SarZ from an unclassified Alteromonas is a transcriptional regulator of the helix-turn-helix type. The site considered here is mostly helical and combines nonpolar side chains with polar and charged ones.

Target sequence: MTLDEMLAYRVAMLSGNLSESLYSVYAPYDLTMPQWRIMATLGTLQNKESNKESKKDCIVSMTAKQLVKATRLDKVTVTRALQQMERHRLIDKRQDTSDGRAVNVSLSITGQNVYLKILPNVIRWQEEKLASITDSEYQIFLKVIDKLTS

Starting minibinder, 72 residues: SEAEIGRAIIDIIIGILQKWMEQEGGPSLEALEAMRKIIKEALEKYKDPSNQRTLRWLLSYVNYEIEEKKNQ

Co-folded model of the target and the binder:
């Protein structure tokens, strides 16, 4: 067994621990992990667009293919999560104007409100996770992650 | 210390935002704009890098809420 195998196992363990800890933040809203990732992906991009001066009410949407890429979840998982979110009125689907076969997904008004209710709790969760870590340590950690993922 | 005061301010802000989201109808636009001003002032005053990071996330969140409220 090599050091590389130990590193990969340690990273997987960290990722699992963080994901399990975050579950308690969104579970009260009846979201699964795939549903939360989809919601957070769309909500984060919408926040980014809302902070740009160039356009007014630009509603962010993504296709299932784009969501698969952004969430790092497999296609079956994403498709099932989208069906469940649609059943609970958390997303809206509309036909892509540039590709009549593509369906664009966006957060509905209800989905946006749920995201906004969860997000302060996510910010608090992250503040607590980083409480024992200096900013210098955190910046070095992010730098190492970037090097290992490039 | 300044860092400890900044963290206490951040905790208060998060608590207010959590409480506002529990209210039917959520916070008013005026309340959100006042909170944005408070966060911006905190960014100028509390320079600890960890606090700066969290305050920037909170600012981005409040900006998003303001834009959503304007679209009602």
């Amino acid at each position: 067994m090599t050091l590389d195998e130990m590193l990969a196992y340690r990273v997987a363990m960290l990722s699992g621990n963080l994901s399990e800890s975050l579950y308690s933040v969104y579970a009260p809203y009846d979201l699964t992990m795939p549903q939360w990732r989809i919601m957070a992906t769309l909500g984060t991009l919408q926040n980014k667009e809302s902070n740009k001066e160039s356009k007014k009410d630009c509603i962010v949407s993504m296709t299932a293919k784009q969501l698969v890429k952004a969430t790092r979840l497999d296609k079956v998982t994403v498709t099932r999560a989208l069906q469940q979110m649609e059943r609970h009125r958390l997303i809206d689907k509309r036909q892509d104007t540039s590709d009549g076969r593509a369906v664009n997904v966006s957060l509905s008004i209800t989905g946006q409100n749920v995201y906004l209710k969860i997000l302060p709790n996510v910010i608090r969760w992250q503040e607590e996770k980083l409480a024992s870590i200096t900013d210098s340590e955190y910046q070095i950690f992010l730098k190492v992650i970037d090097k290992l993922t490039s | 210390s300044e860092a400890e005061i900044g963290r206490a301010i951040i905790d208060i802000i998060i608590g207010i935002l959590q409480k506002w989201m529990e209210q039917e109808g959520g916070p008013s636009l005026e309340a959100l704009e006042a909170m944005r001003k408070i966060i911006k002032e905190a960014l100028e005053k509390y320079k600890d890098p960890s606090n700066q990071r969290t305050l920037r996330w909170l600012l981005s969140y409040v900006n998003y809420e303001i834009e959503e409220k304007k679209n009602q």

Binder helix 1 lies along the target from L116 to E127, while helix 3 meets the same stretch and reaches target Q46 to N51 and D135. Each design is made from the best so far, called the reference, and its replacements are carried forward only if it outranks that reference. All structures and outcomes are computational predictions, untested by experiment.

## Design 1

The first design combines E2->D + R53->Q + T54->I + Y64->F. In helix 3, R53 forms a salt bridge with target D135 and rests against Y138, T54 hydrogen-bonds to target E127, and Y64 lies against target Q46, N47, Y115 and L116. E2, in helix 1, has no stable partner.

The combination is predicted to diminish binding. The binder cannot be placed reliably, possibly because polar links from helix 3 are lost.

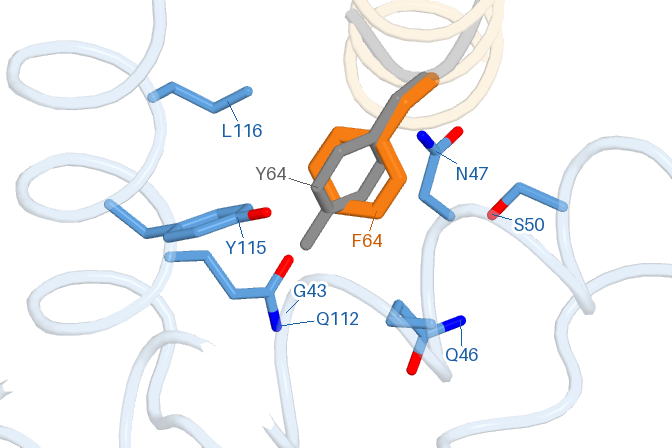
Y64->F overlaid on the earlier pose, with the old side chain gray, the new one orange and target residues, including Q46, N47, Y115 and L116, blue. Dashes in these pictures mark polar contacts in a single prediction; the description keeps to bonds found in a majority of the models.

## Design 2

Next comes D11->R + K40->E + W57->Q + Y61->L. D11 pairs with target R124, W57 touches target Q126, and K40 in helix 2 makes no lasting contact. Y61 covers target L116, L119 and P120 and hydrogen-bonds to the L116 backbone.

A large boost in binding is predicted, and this becomes the reference. L61 sits on target L119 and P120, Q57 meets target I123, and binder Q18 and E22 gain packing against target P120 and Y29, respectively. Smaller side chains may let helix 3 seat better, despite R11 lying near the like-charged target R124, but no replacement is isolated.

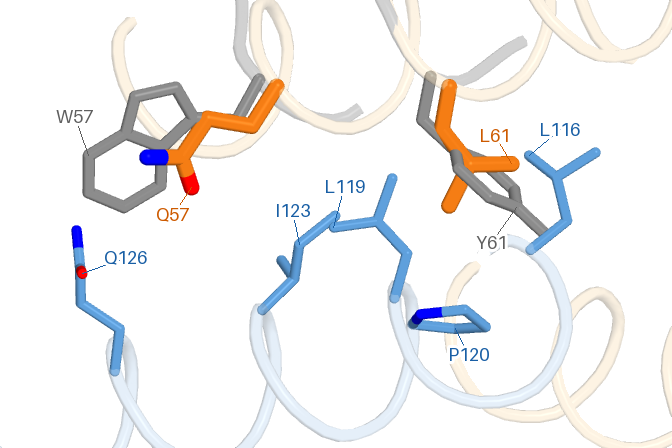
Y61->L + W57->Q with target L116, L119, P120, I123 and Q126.

## Design 3

L58->F + L61->F + E67->K + E68->D alters helix 3. L58 contacts target I123, L61 target L119 and P120, and E67 target S50, while E68 grazes target Q112 and L116.

Predicted binding diminishes sharply, and no dependable pose emerges. Two phenyl rings may crowd a surface that accommodates leucines.

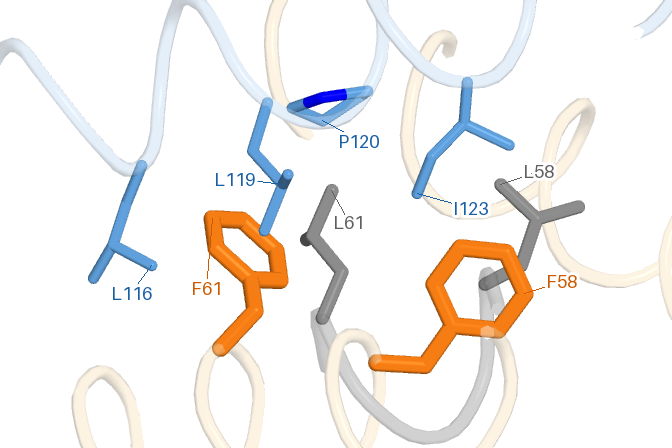
L61->F + L58->F with target L116, L119, P120 and I123.

## Design 4

Q18->T replaces a helix 1 glutamine that rests on target P120 and hydrogen-bonds to N121.

This is predicted to diminish binding. T18 bonds to target R124 instead, and binder E22 loses its hold on target Y29. Threonine is probably too short to reproduce glutamine's contacts.

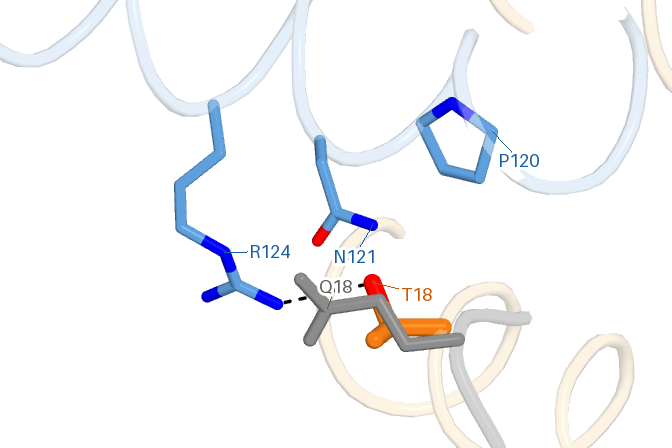
Q18->T with target P120, N121 and R124.

## Design 5

The replacements are R11->D + E22->Q + L61->Y + Y64->N. R11 lies near target R124, E22 bonds to target Y29, L61 covers target L119 and P120, and Y64 spans target Q46, N47, Y115 and L116.

Binding is expected to diminish greatly, with the binder's placement left uncertain. Losing the broad ring at position 64 is a plausible cause, though the other replacements may contribute.

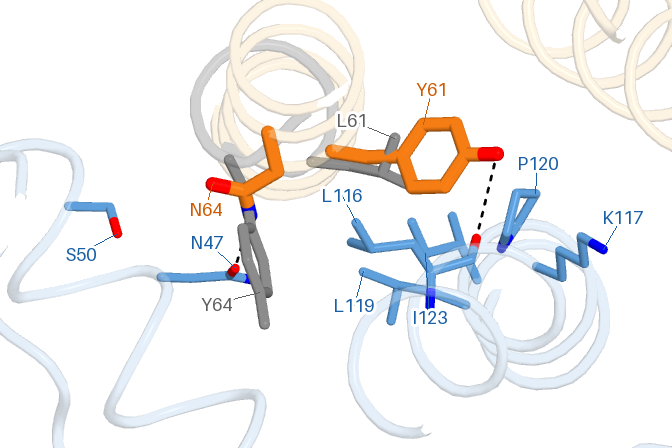
Y64->N + L61->Y with target N47, S50, L116, L119 and P120.

## Design 6

E65->A shortens a helix 3 glutamate that leans on target L116.

The replacement is predicted to boost binding and enters the reference. A65 still touches target L116, and binder E22 gains contact with target K117. Alanine favors helices and removes a charge beside a nonpolar side chain, and either effect could explain the gain.

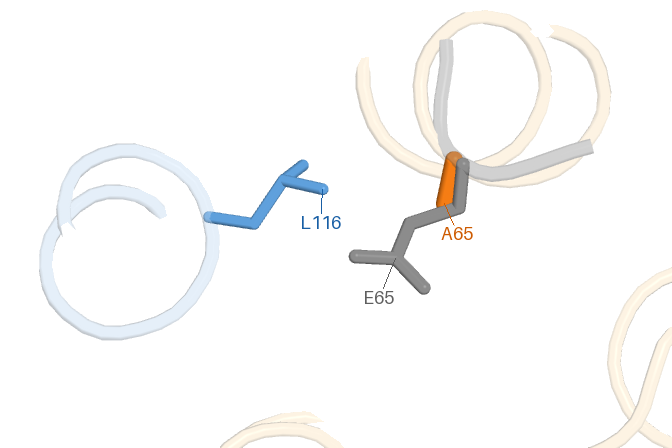
E65->A with target L116.

## Design 7

L17->D changes a helix 1 leucine that only brushes target P120.

Modelled binding diminishes steeply, and the complex has no trustworthy arrangement. So light a contact hardly explains the loss. Aspartate may be costly to bury here, or may destabilize the binder's own helix.

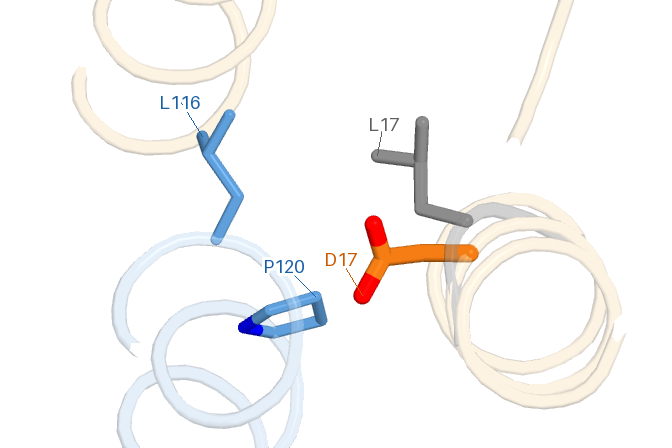
L17->D overlaid on the earlier pose, with target L116 and P120.

## Design 8

E68->P acts near the end of helix 3, where glutamate skims target I109, Q112, N113 and L116.

Predicted binding is essentially unchanged, so the reference stands. P68 has no persistent contact. Glutamate probably contributes little, and proline's disruption of the helix may be tolerable this near the terminus.

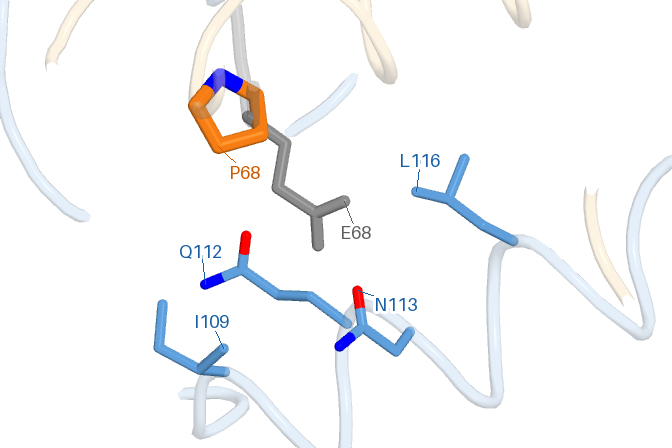
E68->P with target I109, Q112, N113 and L116.

## Design 9

S50->D + L58->K + N71->L spans binder helix 3. Binder S50 lightly touches target I133, T134 and D135, L58 rests on target I123, and N71 grazes target K55.

Together they are predicted to diminish binding greatly. The binder adopts another pose in which none of the new residues holds a contact. A charged lysine facing nonpolar target I123 is a likely, though unisolated, cause.

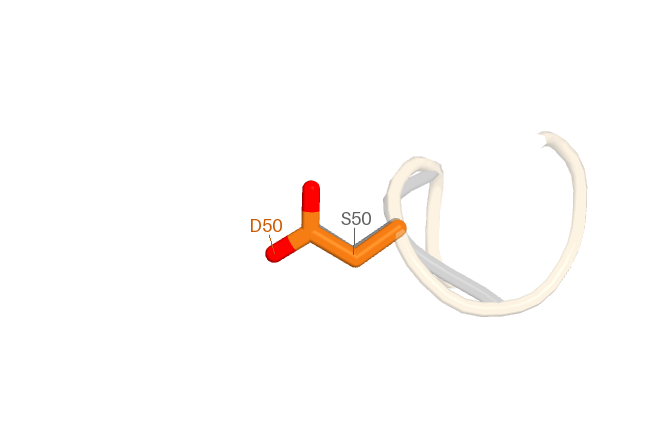
S50->D with the old binder overlaid on the new pose and no target residue near enough to draw.

## Design 10

In helix 1, I14->R + M21->F + E22->Q changes neighboring parts of the interface. I14 lies against target R124, M21 against target L116 and K117, and E22 against target Y29 and K117.

The prediction is diminished binding. R14 forms a salt bridge with target E127 while binder R11 loses its own, F21 adds contact with target P120, and Q22 keeps the hydrogen bond to target Y29. Repulsion between R14 and target R124 may offset the added packing.

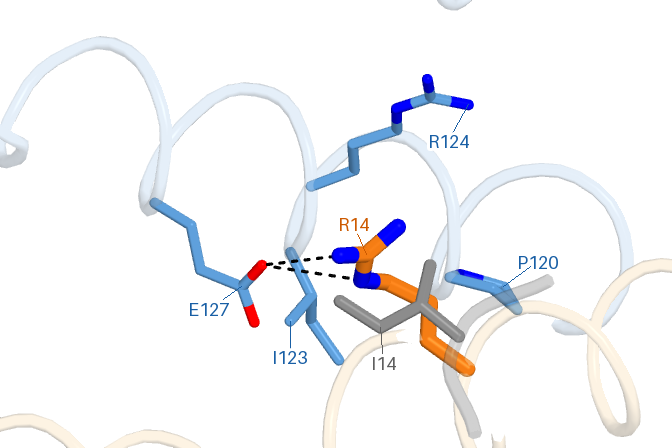
I14->R with target P120, I123, R124 and E127.

## Design 11

This design carries I14->D + L17->M + E22->Q + L61->D. I14 meets target R124, L17 brushes target P120, E22 engages target Y29 and K117, and L61 covers target L119, P120 and I123.

Binding is predicted to diminish. The pose shifts, and among the new residues only Q22 reaches the target, faintly, at K55. Aspartates at two nonpolar packing positions probably disfavor the earlier arrangement.

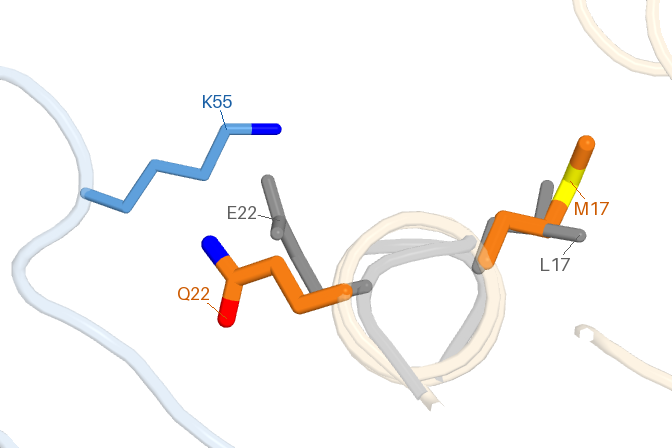
E22->Q + L17->M with target K55, the old binder overlaid on the new pose.

## Design 12

In E2->D + E41->F + L61->Y + Y64->F, both glutamates lack stable target contacts. L61 sits on target L119, P120 and I123, and Y64 on target Q46, N47, Y115 and L116.

These replacements diminish predicted binding. F64 keeps tyrosine's packing and Y61 bonds to the target L116 backbone, but binder M21 and E22 lose packing contacts. The larger residue at 61 may ease helix 1 away from the target.

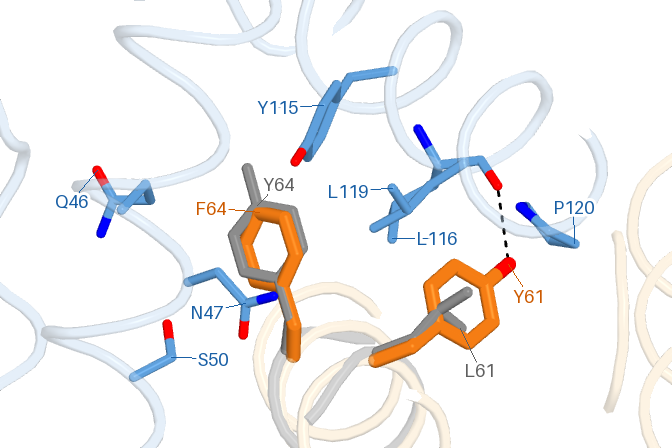
Y64->F + L61->Y with target Q46, N47, Y115, L116, L119 and P120.

## Design 13

M21->Q + P49->K + N63->A + N71->H involves both contacting helices. M21 touches target L116 and K117, P49 rests on target D135, N63 hydrogen-bonds to target N51, and N71 skims target K55.

The set is predicted to diminish binding severely, and no reliable pose results. Disturbing nonpolar packing and a hydrogen bond together may be responsible, but their shares cannot be separated.

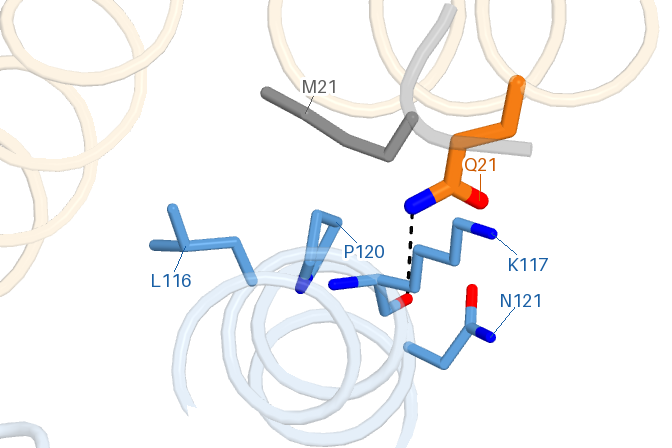
M21->Q with target L116, K117, P120 and N121.

## Design 14

Here the replacements are R11->K + E67->Q + E68->F. In the reference, R11 forms a salt bridge with target E127, E67 touches target S50, and E68 just reaches target I109, Q112, N113 and L116.

The design is predicted to boost binding and becomes the reference. F68 packs against the residues that glutamate only grazed, while K11 and Q67 make marginal contacts. Binder Q18 and T54 gain hydrogen bonds to target R124 and E127, respectively, although binder Q57 and A65 lose their packing. The ring plausibly helps by covering nonpolar surface, but it is not tested alone.

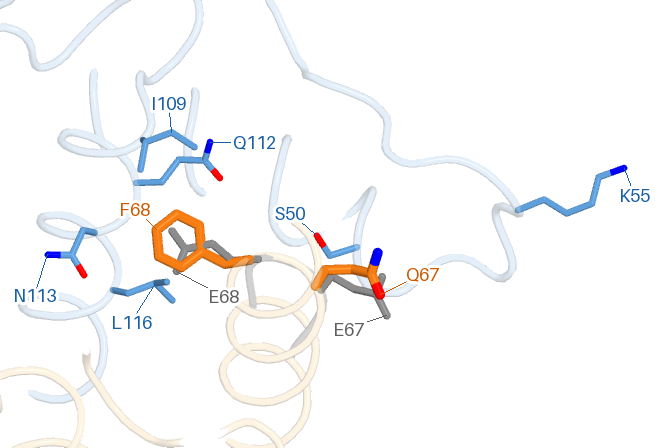
E68->F + E67->Q with target S50, I109, Q112, N113 and L116.

## Design 15

E22->Q alone neutralizes a helix 1 residue that hydrogen-bonds to target Y29 and lies against Y29 and K117.

Computed binding stays about level, and the reference keeps E22. Glutamine preserves the hydrogen bond and the contact with target K117, so the charge appears dispensable. The losses in designs 5, 10 and 11 therefore probably arise from their other replacements.

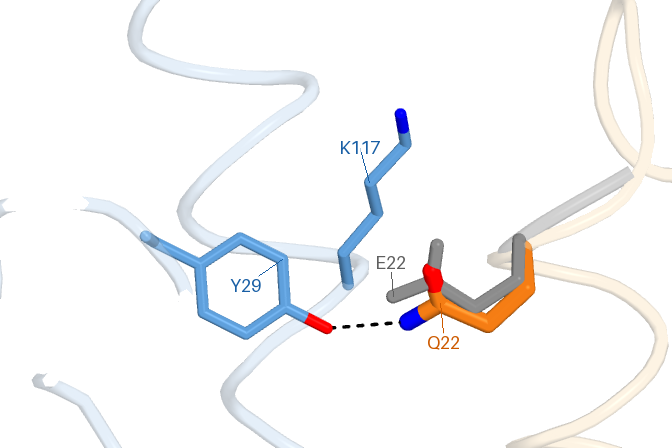
E22->Q with target Y29 and K117.

## Design 16

L58->V + S60->N + N71->H returns to helix 3. L58 contacts target I123, S60 hydrogen-bonds to target N47 and N51, and N71 bonds to target D57.

Little change in binding is predicted, and the replacements are not retained. V58 still meets target I123, N60 keeps a backbone hydrogen bond with target N51, and H71 bonds to target D57. Similar chemistry seems to preserve the main contacts.

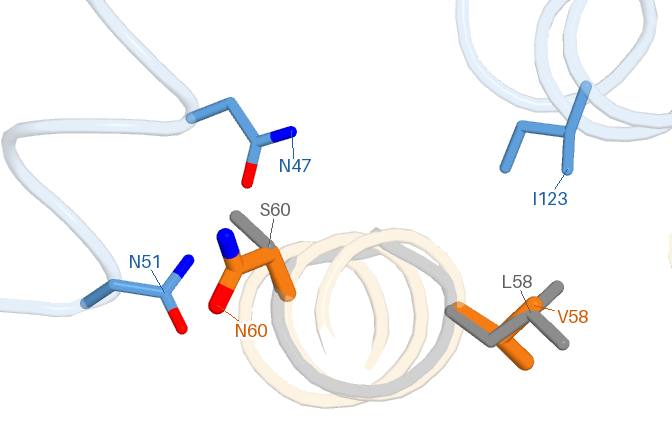
S60->N + L58->V with target N47, N51 and I123.

## What the predictions favor

Design 14 ranks highest and is predicted to bind far better than the start, from which it differs by D11->K + K40->E + W57->Q + Y61->L + E65->A + E67->Q + E68->F.

Its sequence is: SEAEIGRAIIKIIIGILQKWMEQEGGPSLEALEAMRKIIEEALEKYKDPSNQRTLRQLLSLVNYAIQFKKNQ

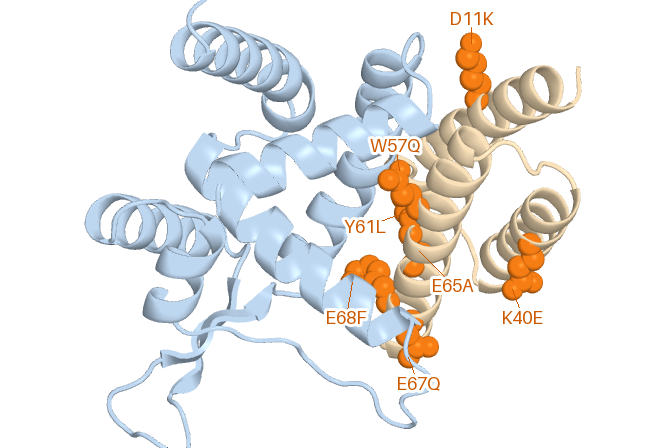
The whole final complex, with the target pale blue, the binder pale orange and side chains that differ from the start as orange spheres.

On binder helix 3, the predictions favor aliphatic side chains against target L119, P120 and I123: leucine at 61, and leucine or valine at 58. Aromatic rings fit farther along, with Y64 spanning target Q46, N47, Y115 and L116, and F68 covering target I109 to L116. Alanine is preferred to glutamate at 65. Polar contacts surround this center, joining binder R53 to target D135, T54 to target E127, S60 and N63 to target N51, and N71 to target D57.

On helix 1, the favored pattern is nonpolar residues at 14, 17 and 21, glutamine at 18 to reach target N121 and R124, and glutamate or glutamine at 22 to bond with target Y29.

The clearest choices to avoid are aspartate at binder position 17 and threonine at 18, each of which diminishes predicted binding alone. On evidence from combined replacements only, the predictions also disfavor charges at 14, 58 and 61, aromatic rings at 58 and 61, and polar amides in place of M21 or Y64.